# Side-chain choices for a minibinder along a β-strand edge

An exposed β-strand offers backbone hydrogen bonds that almost any extended peptide could satisfy. The chemical problem is to hold one particular strand there, using side chains that fit the neighboring mix of nonpolar patches, polar loops and charges. The target here was a DUF2750 domain-containing protein from Bacteroidota.

Target sequence: MSNKKVENILNLKASDRYAYLVRKVADFEQLFLISDKNGNYVTCGTEETKCIPVWPELDFAREFLNSDWRDFNVVMIELNIFLDWLDRLEMEGYFIGGFPNREFNAIVVKPNEMKSHLIFECSQYE

Starting minibinder, 66 residues: GYTVVITITIFNGRLKVFVLVRPDDPALGLPFFFIIREDAADDAEVTVTVTIDKDGDVTVKVEVKN

Here is the predicted structure of the unmutated complex.
């Protein structure tokens, strides 16, 4: 399904896509990542900067299943589970790649910083 | 300014360029990356050009001469 919304949002700057990600994750209380055939989450970047790419909506993540991750799966994670996971990811030295576009460009954020951004955004709905 | 880290790997005819860009003043924004993949011979000459404009927008160009 070619979606004009998907293309317009993917063409936003990395900072604007990250802001969109934070808003959508706080609002819908879920986000998406990609797992390999064995259930292990995928990473990108380098040994020194290992990023877990995440997306706000299924359709954005599915755009990447037609390349290096062709036979992999999009996984939905609930926000409350993700917030706890960010603590462990911080201790393990991971980064988060916020909403990569088709050119593999994305904001890099530490898990504890993203946790703070999400908690702040959630407070706007309370 | 900016701190730019470029990691270039050529292995079995494949080039991977990872570019990390971090504003030195964190008030200017979060870091971000680009990943570029190309076909390249093991002895290829690789030129990576990172352009940061006045608004902080970044463009990365990779040229391969086999």
């Amino acid at each position: 399904m070619s979606n004009k919304k998907v293309e317009n949002i993917l063409n936003l700057k990395a900072s604007d896509r990250y802001a969109y990600l934070v808003r959508k994750v706080a609002d819908f209380e879920q986000l998406f990542l990609i797992s390999d055939k064995n259930g292990n989450y995928v990473t990108c970047g380098t040994e020194e900067t290992k990023c877990i790419p995440v997306w706000p909506e299924l359709d954005f993540a599915r755009e990447f299943l037609n390349s290096d991750w062709r036979d992999f799966n999009v996984v939905m994670i609930e926000l409350n589970i993700f917030l706890d996971w960010l603590d462990r990811l911080e201790m393990e030295g991971y980064f988060i790649g916020g909403f990569p576009n088709r050119e593999f460009n994305a904001i890099v954020v530490k898990p504890n910083e993203m946790k703070s951004h999400l908690i702040f955004e959630c407070s706007q709905y309370e | 300014g900016y701190t730019v880290v470029i990691t270039i790997t050529i292995f079995n005819g494949r080039l991977k360029v990872f570019v990390l860009v971090r504003p030195d003043d964190p008030a200017l924004g979060l870091p971000f990356f680009f990943i570029i993949r190309e076909d390249a011979a093991d002895d290829a000459e690789v030129t990576v050009t990172v352009t940061i404009d006045k608004d902080g927008d970044v463009t990365v160009k990779v040229e391969v001469k086999n």

All structures and outcomes below were computed, and none was confirmed by experiment.

In the starting model, binder Pro31, Phe33 and Ile35 made backbone hydrogen bonds to target Val108, Ala106 and Phe104, respectively. Binder Thr7, Lys16 and Phe18 met the target loop around Gly45 and Thr46. Each variant was built from and compared with the current lead, initially this starting design.

## 1. Phe33 to Met

Replacing Phe33 with Met was favored by the calculation. On the binder's third strand, Met kept the backbone bond and the packing against target Cys44, Cys51, Ala106 and Val108, but lost Phe104. Its flexible chain may have fitted this nonpolar patch better than a rigid ring, although neighboring contacts also shifted. This variant became the current lead.

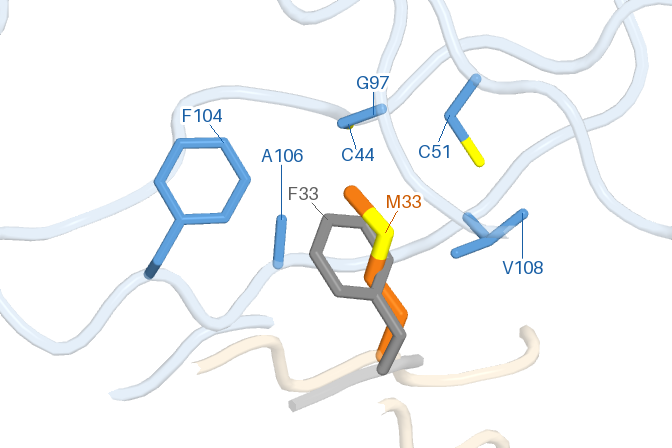
Phe33 to Met near target Cys44, Cys51, Ala106 and Val108, with the old side chain gray, the new one orange and target residues blue. In every panel, a dashed line is a polar contact in that particular model; the text goes by what most predictions agree on, which may be fewer bonds.

## 2. Thr7 to Lys and Met33 to Phe

Combining Thr7 to Lys with Met33 to Phe was strongly disfavored. No reliable binding arrangement emerged. Because Phe33 simply restored the starting residue, the evidence pointed to Lys7, whose long, charged chain may not have fitted where the first strand's threonine had touched target Thr46.

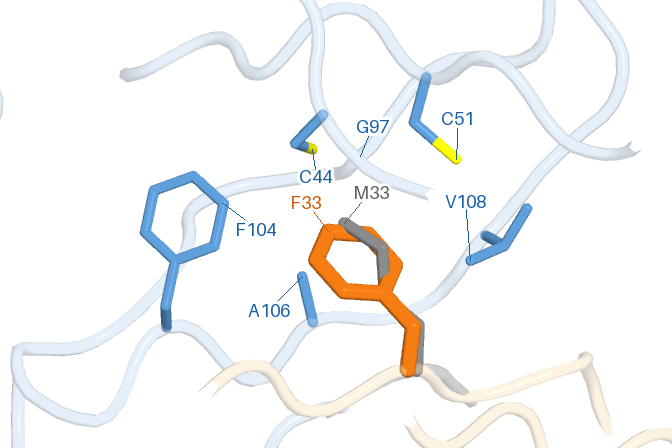
Met33 to Phe among target Cys44, Cys51, Phe104 and Val108.

## 3. Phe18 to Asn

The calculation heavily disfavored Phe18 to Asn. The ring, on the second strand, had covered target Gly45, Thr46 and Thr49, and without it the binder could not be placed confidently. A small polar amide probably could not supply that broad packing surface.

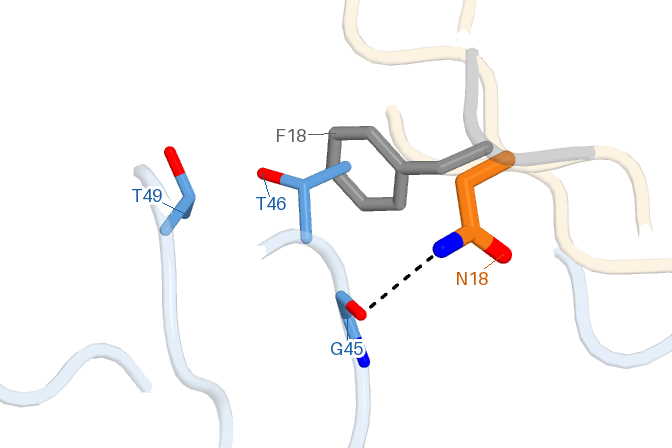
Phe18 to Asn beside target Gly45, Thr46 and Thr49.

## 4. Arg14 to Lys and Lys16 to Arg

Arg14 to Lys together with Lys16 to Arg was disfavored. Both second-strand positions stayed positive, but position 14 lost its salt bridge to target Asp68, while Arg16 kept the hydrogen bond to the target Gly45 backbone. Binder Pro31 also stopped packing against target Val108. Conserving charge did not conserve contacts, though neither replacement was tested alone.

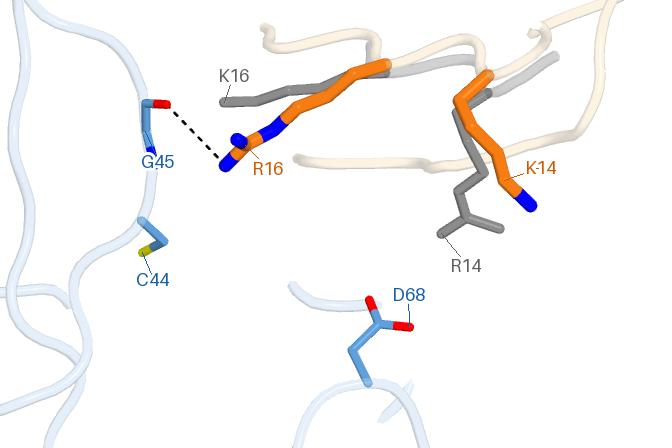
Arg14 to Lys and Lys16 to Arg near target Cys44, Gly45 and Asp68.

## 5. Arg37 to Tyr

Tyr in place of Arg37 was disfavored by the calculation. The third-strand arginine had only grazed target Asp68, and tyrosine found no lasting partner. Elsewhere, binder Phe32 traded target Asn105 for Ile107, and binder Leu20 reached target Val108. These mixed changes did not clearly explain the result.

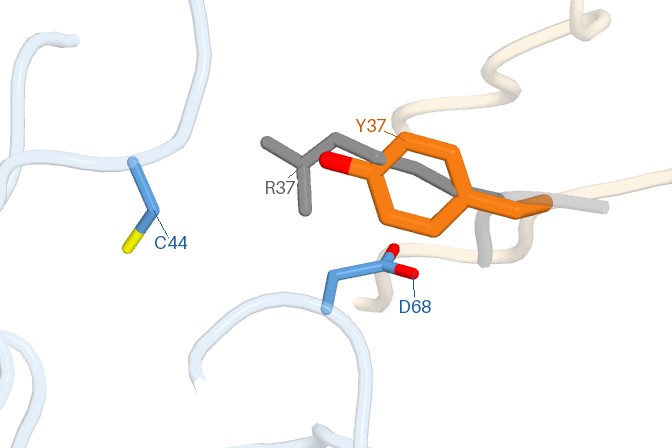
Arg37 to Tyr near target Cys44 and Asp68.

## 6. Pro31 to Ala

The calculation disfavored Pro31 to Ala. Alanine retained both the backbone bond and the packing with target Val108, so the contacts offered no explanation. Proline restricts backbone rotation and may have helped shape this loop just before the pairing strand.

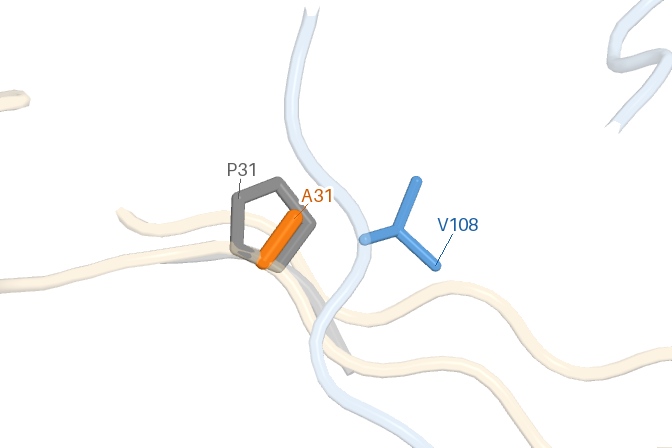
Pro31 to Ala beside target Val108.

## 7. Lys16 to Asn and Phe34 to Trp

Lys16 to Asn plus Phe34 to Trp was disfavored by a wide margin. Lys16 had bonded to target Gly45 and Phe34 had rested against target Asn105, but the variant gave no dependable complex. Shorter reach at 16 or extra bulk on the third strand could have been responsible.

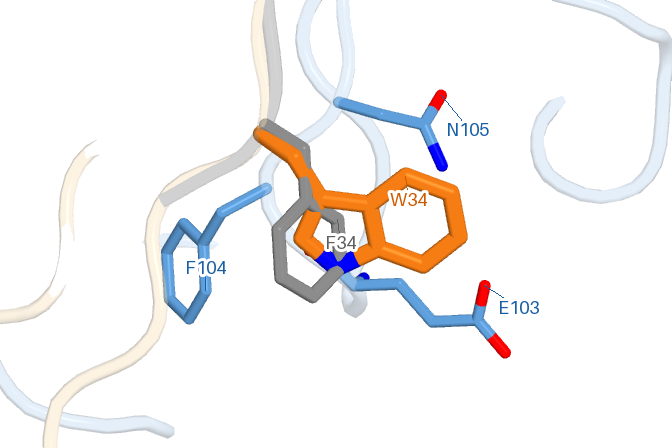
Phe34 to Trp near target Glu103, Phe104 and Asn105.

## 8. Met33 to Leu

Changing Met33 to Leu was strongly disfavored. Methionine had nestled among target Cys44, Cys51, Ala106 and Val108, whereas leucine left the binder's placement uncertain. The two are similarly sized and nonpolar, which suggested that leucine's branched shape suited this patch poorly.

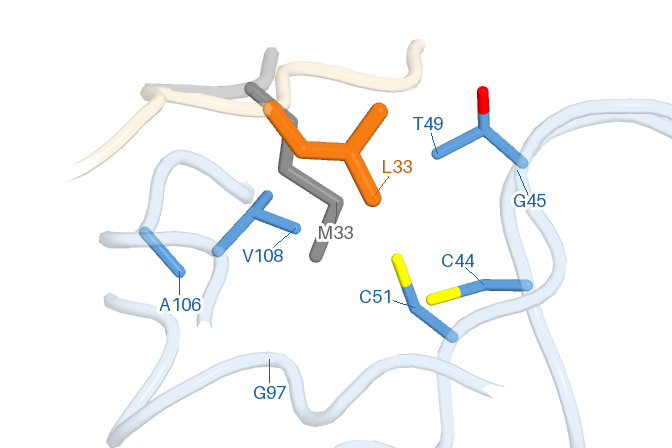
Met33 to Leu, superimposed on the earlier design's pose, among target Cys44, Cys51, Ala106 and Val108.

## 9. Arg37 to Glu

The calculation was essentially indifferent to Arg37 to Glu. The replacement put a negative charge near target Asp68, and binder Arg14 lost its salt bridge to that residue. The lack of a clear penalty suggested that charge pairing here contributed little. Arg37 stayed in the current lead.

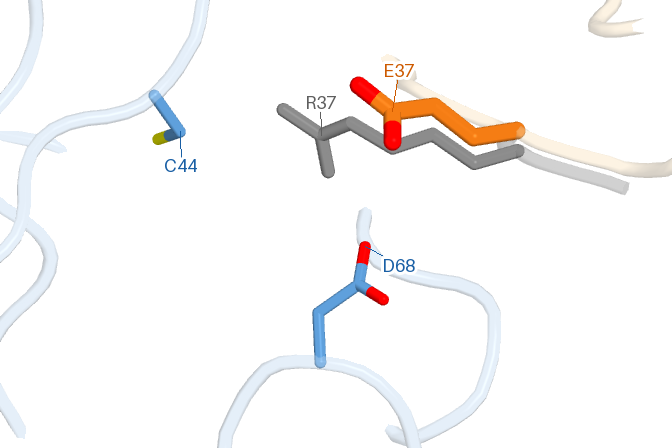
Arg37 to Glu near target Cys44 and Asp68.

## 10. Arg14 to Pro and Leu30 to Tyr

Pairing Arg14 to Pro with Leu30 to Tyr was heavily disfavored. Pro14 lost the salt bridge to target Asp68. In the binder loop, Tyr30 kept target Ile107 but exchanged Tyr18 and Val109 for packing and a hydrogen bond with His117. Either the altered packing or a strand disturbed by proline, which lacks a backbone NH, might have outweighed that new bond.

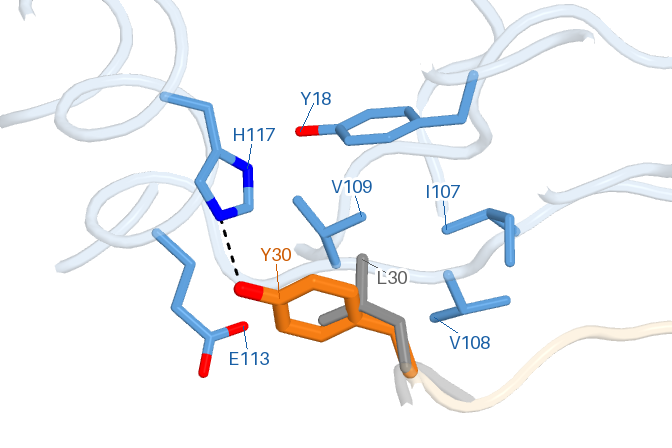
Leu30 to Tyr among target Tyr18, Ile107, Val109 and His117.

## 11. Thr7 to His

Thr7 to His was sharply disfavored by the calculation. Both residues touched target Thr46, leaving the drop unexplained by contacts. Together with the lysine result, it suggested a preference for a compact residue, perhaps aided by threonine's β-branching, which suits strands.

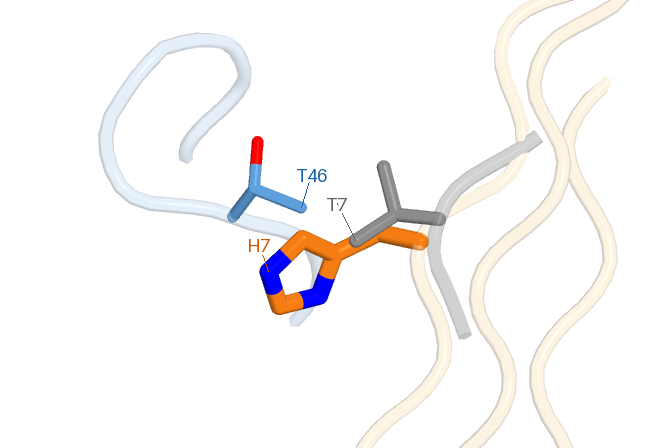
Thr7 to His beside target Thr46.

## 12. Phe32 to Leu

The calculation favored Phe32 to Leu. This third-strand position switched from target Ala14 and Asn105 to Ala106, and binder Leu20 gained contact with target Val108. A smaller side chain may have let the binder settle better, despite losing its Arg14 salt bridge and Pro31 packing. Leu32 joined Met33 in the current lead.

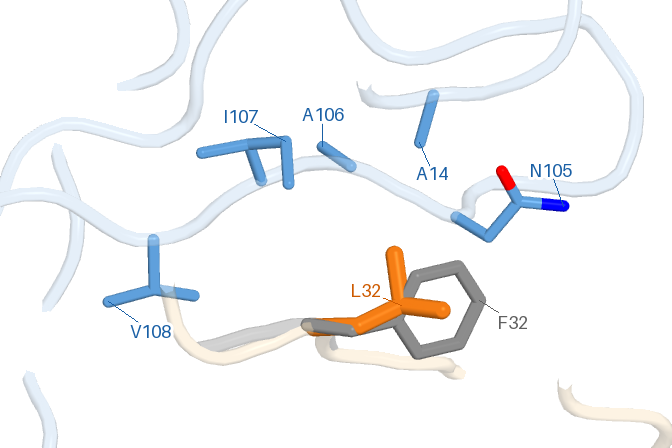
Phe32 to Leu near target Ala14, Asn105 and Ala106.

## 13. Ile35 to Leu

Exchanging Ile35 for Leu was disfavored. Leucine kept the backbone bond and packing with target Phe104 but lost Cys44, and binder Lys16 no longer bonded to target Gly45. Moving the branch point outward may have loosened the third strand's fit against that target loop.

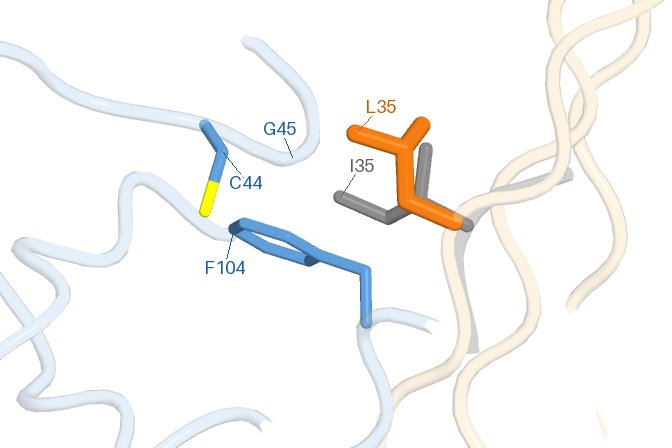
Ile35 to Leu near target Cys44, Gly45 and Phe104.

## 14. Phe18 to Leu and Phe34 to Asp

The variant carrying Phe18 to Leu and Phe34 to Asp was strongly disfavored. It removed one ring from the target's Gly45 loop and another from target Asn105, and yielded no trustworthy placement. Lost packing area was a plausible cause, but the two effects could not be separated.

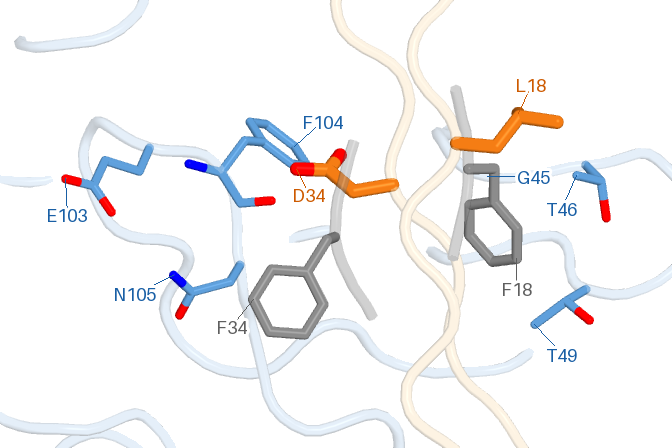
Phe18 to Leu and Phe34 to Asp, superimposed on the earlier design's pose, near target Gly45, Thr46, Thr49 and Asn105.

## 15. Phe18 to Ser and Leu30 to Phe

The calculation greatly disfavored Phe18 to Ser with Leu30 to Phe. The complex was too uncertain to assign new contacts. Serine probably could not cover the target loop as Phe18 had, although a ring at 30 might also have fitted poorly against target Tyr18, Ile107 and Val109.

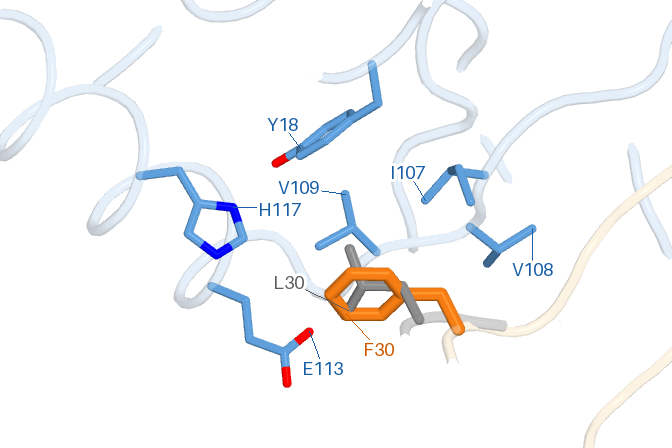
Leu30 to Phe among target Tyr18, Ile107 and Val109.

## 16. Pro31 to Lys and Met33 to His

Together, Pro31 to Lys and Met33 to His were heavily disfavored. The old residues had paired with the backbone of target Val108 and Ala106, and no convincing arrangement took their place. A looser loop and a polar ring in the nonpolar patch could both have contributed.

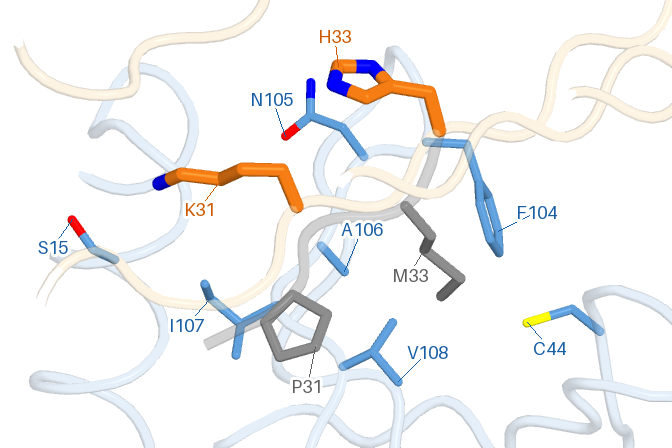
Pro31 to Lys and Met33 to His, superimposed on the earlier design's pose, near target Cys44, Ala106 and Val108.

## 17. Pro31 to Ala and Asp57 to Leu

Pro31 to Ala accompanied by Asp57 to Leu was strongly disfavored. Pro31 had bonded to target Val108, and fifth-strand Asp57 had only brushed target Lys13. This time the binder's position was unresolved. Ala31 alone had been less damaging in an earlier lead, so Leu57 may have added to the cost.

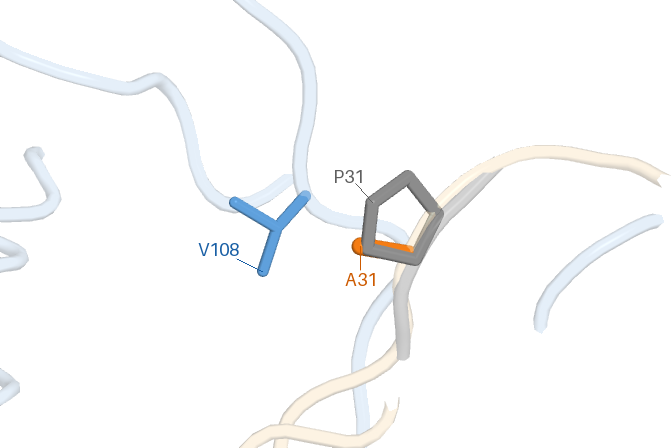
Pro31 to Ala next to target Val108.

## 18. Leu32 to Glu and Arg37 to Lys

Leu32 to Glu combined with Arg37 to Lys was favored by the calculation. Position 32 left target Ala106, packed against Ala14 and Asn105, and hydrogen-bonded to the latter. Lys37 kept the salt bridge to target Asp68 that Arg37 made in this lead. Binder Met33 gained packing with target Phe104 and a backbone hydrogen bond to Asn105.

A carboxylate suits an asparagine amide, making Glu32 a plausible contributor, but no variant isolated it. Both replacements entered the current lead.

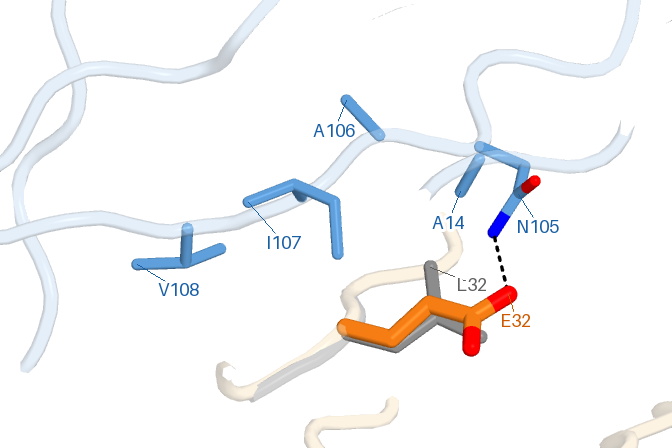
Leu32 to Glu near target Ala14, Asn105 and Ala106.

## 19. Met33 to Trp

The calculation disfavored Met33 to Trp by a large margin. Tryptophan kept the backbone bonds and added packing with target Gly97 and Asn105, but lost Phe104. Binder Glu32 stopped packing against target Asn105, and binder Ile35 lost target Cys44. The bulky indole apparently made room for itself at its neighbors' expense.

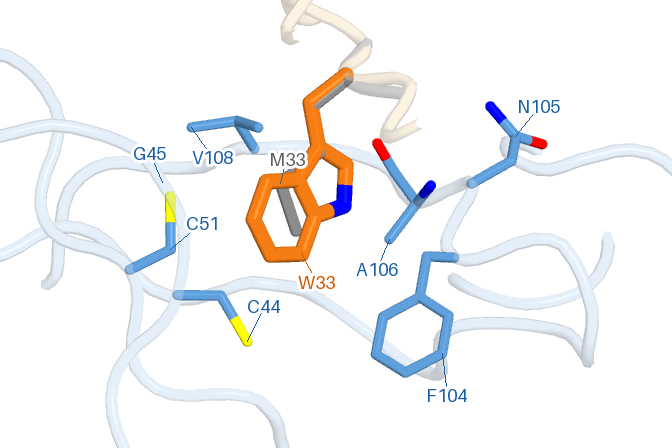
Met33 to Trp among target Cys44, Cys51, Phe104 and Asn105.

## What this target wants from a binder

The best design was variant 18, carrying Phe32 to Glu, Phe33 to Met and Arg37 to Lys. The calculation strongly favored it over the start, and its interface was predicted with confidence.

Final sequence: GYTVVITITIFNGRLKVFVLVRPDDPALGLPEMFIIKEDAADDAEVTVTVTIDKDGDVTVKVEVKN

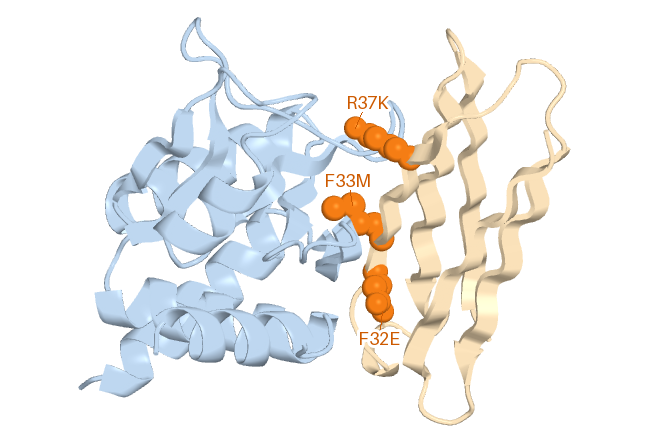
The final complex, with the target pale blue, the binder pale orange and side chains that differ from the start as orange spheres.

The predictions favored backbone pairing through binder positions 31, 33 and 35, supported by particular shapes: rigid Pro31, flexible, unbranched Met33 and β-branched Ile35. Against the target's Gly45 loop, they preferred aromatic Phe18 and compact Thr7. Binder Lys16, Leu30 and Phe34 also carried contacts, but were only replaced in pairs, so their individual requirements remained uncertain.

Binder position 32 had more latitude, with Leu preferred to Phe, and Glu favored further when accompanied by Lys37. Position 37 accepted long side chains of either charge more readily than Tyr.

The predictions argued against rings or branching at binder position 33, larger residues at 7, and removing the ring at 18 or the proline at 31. Even Leu was disfavored at 33 and 35, so this surface appeared to select for shape as well as nonpolar character.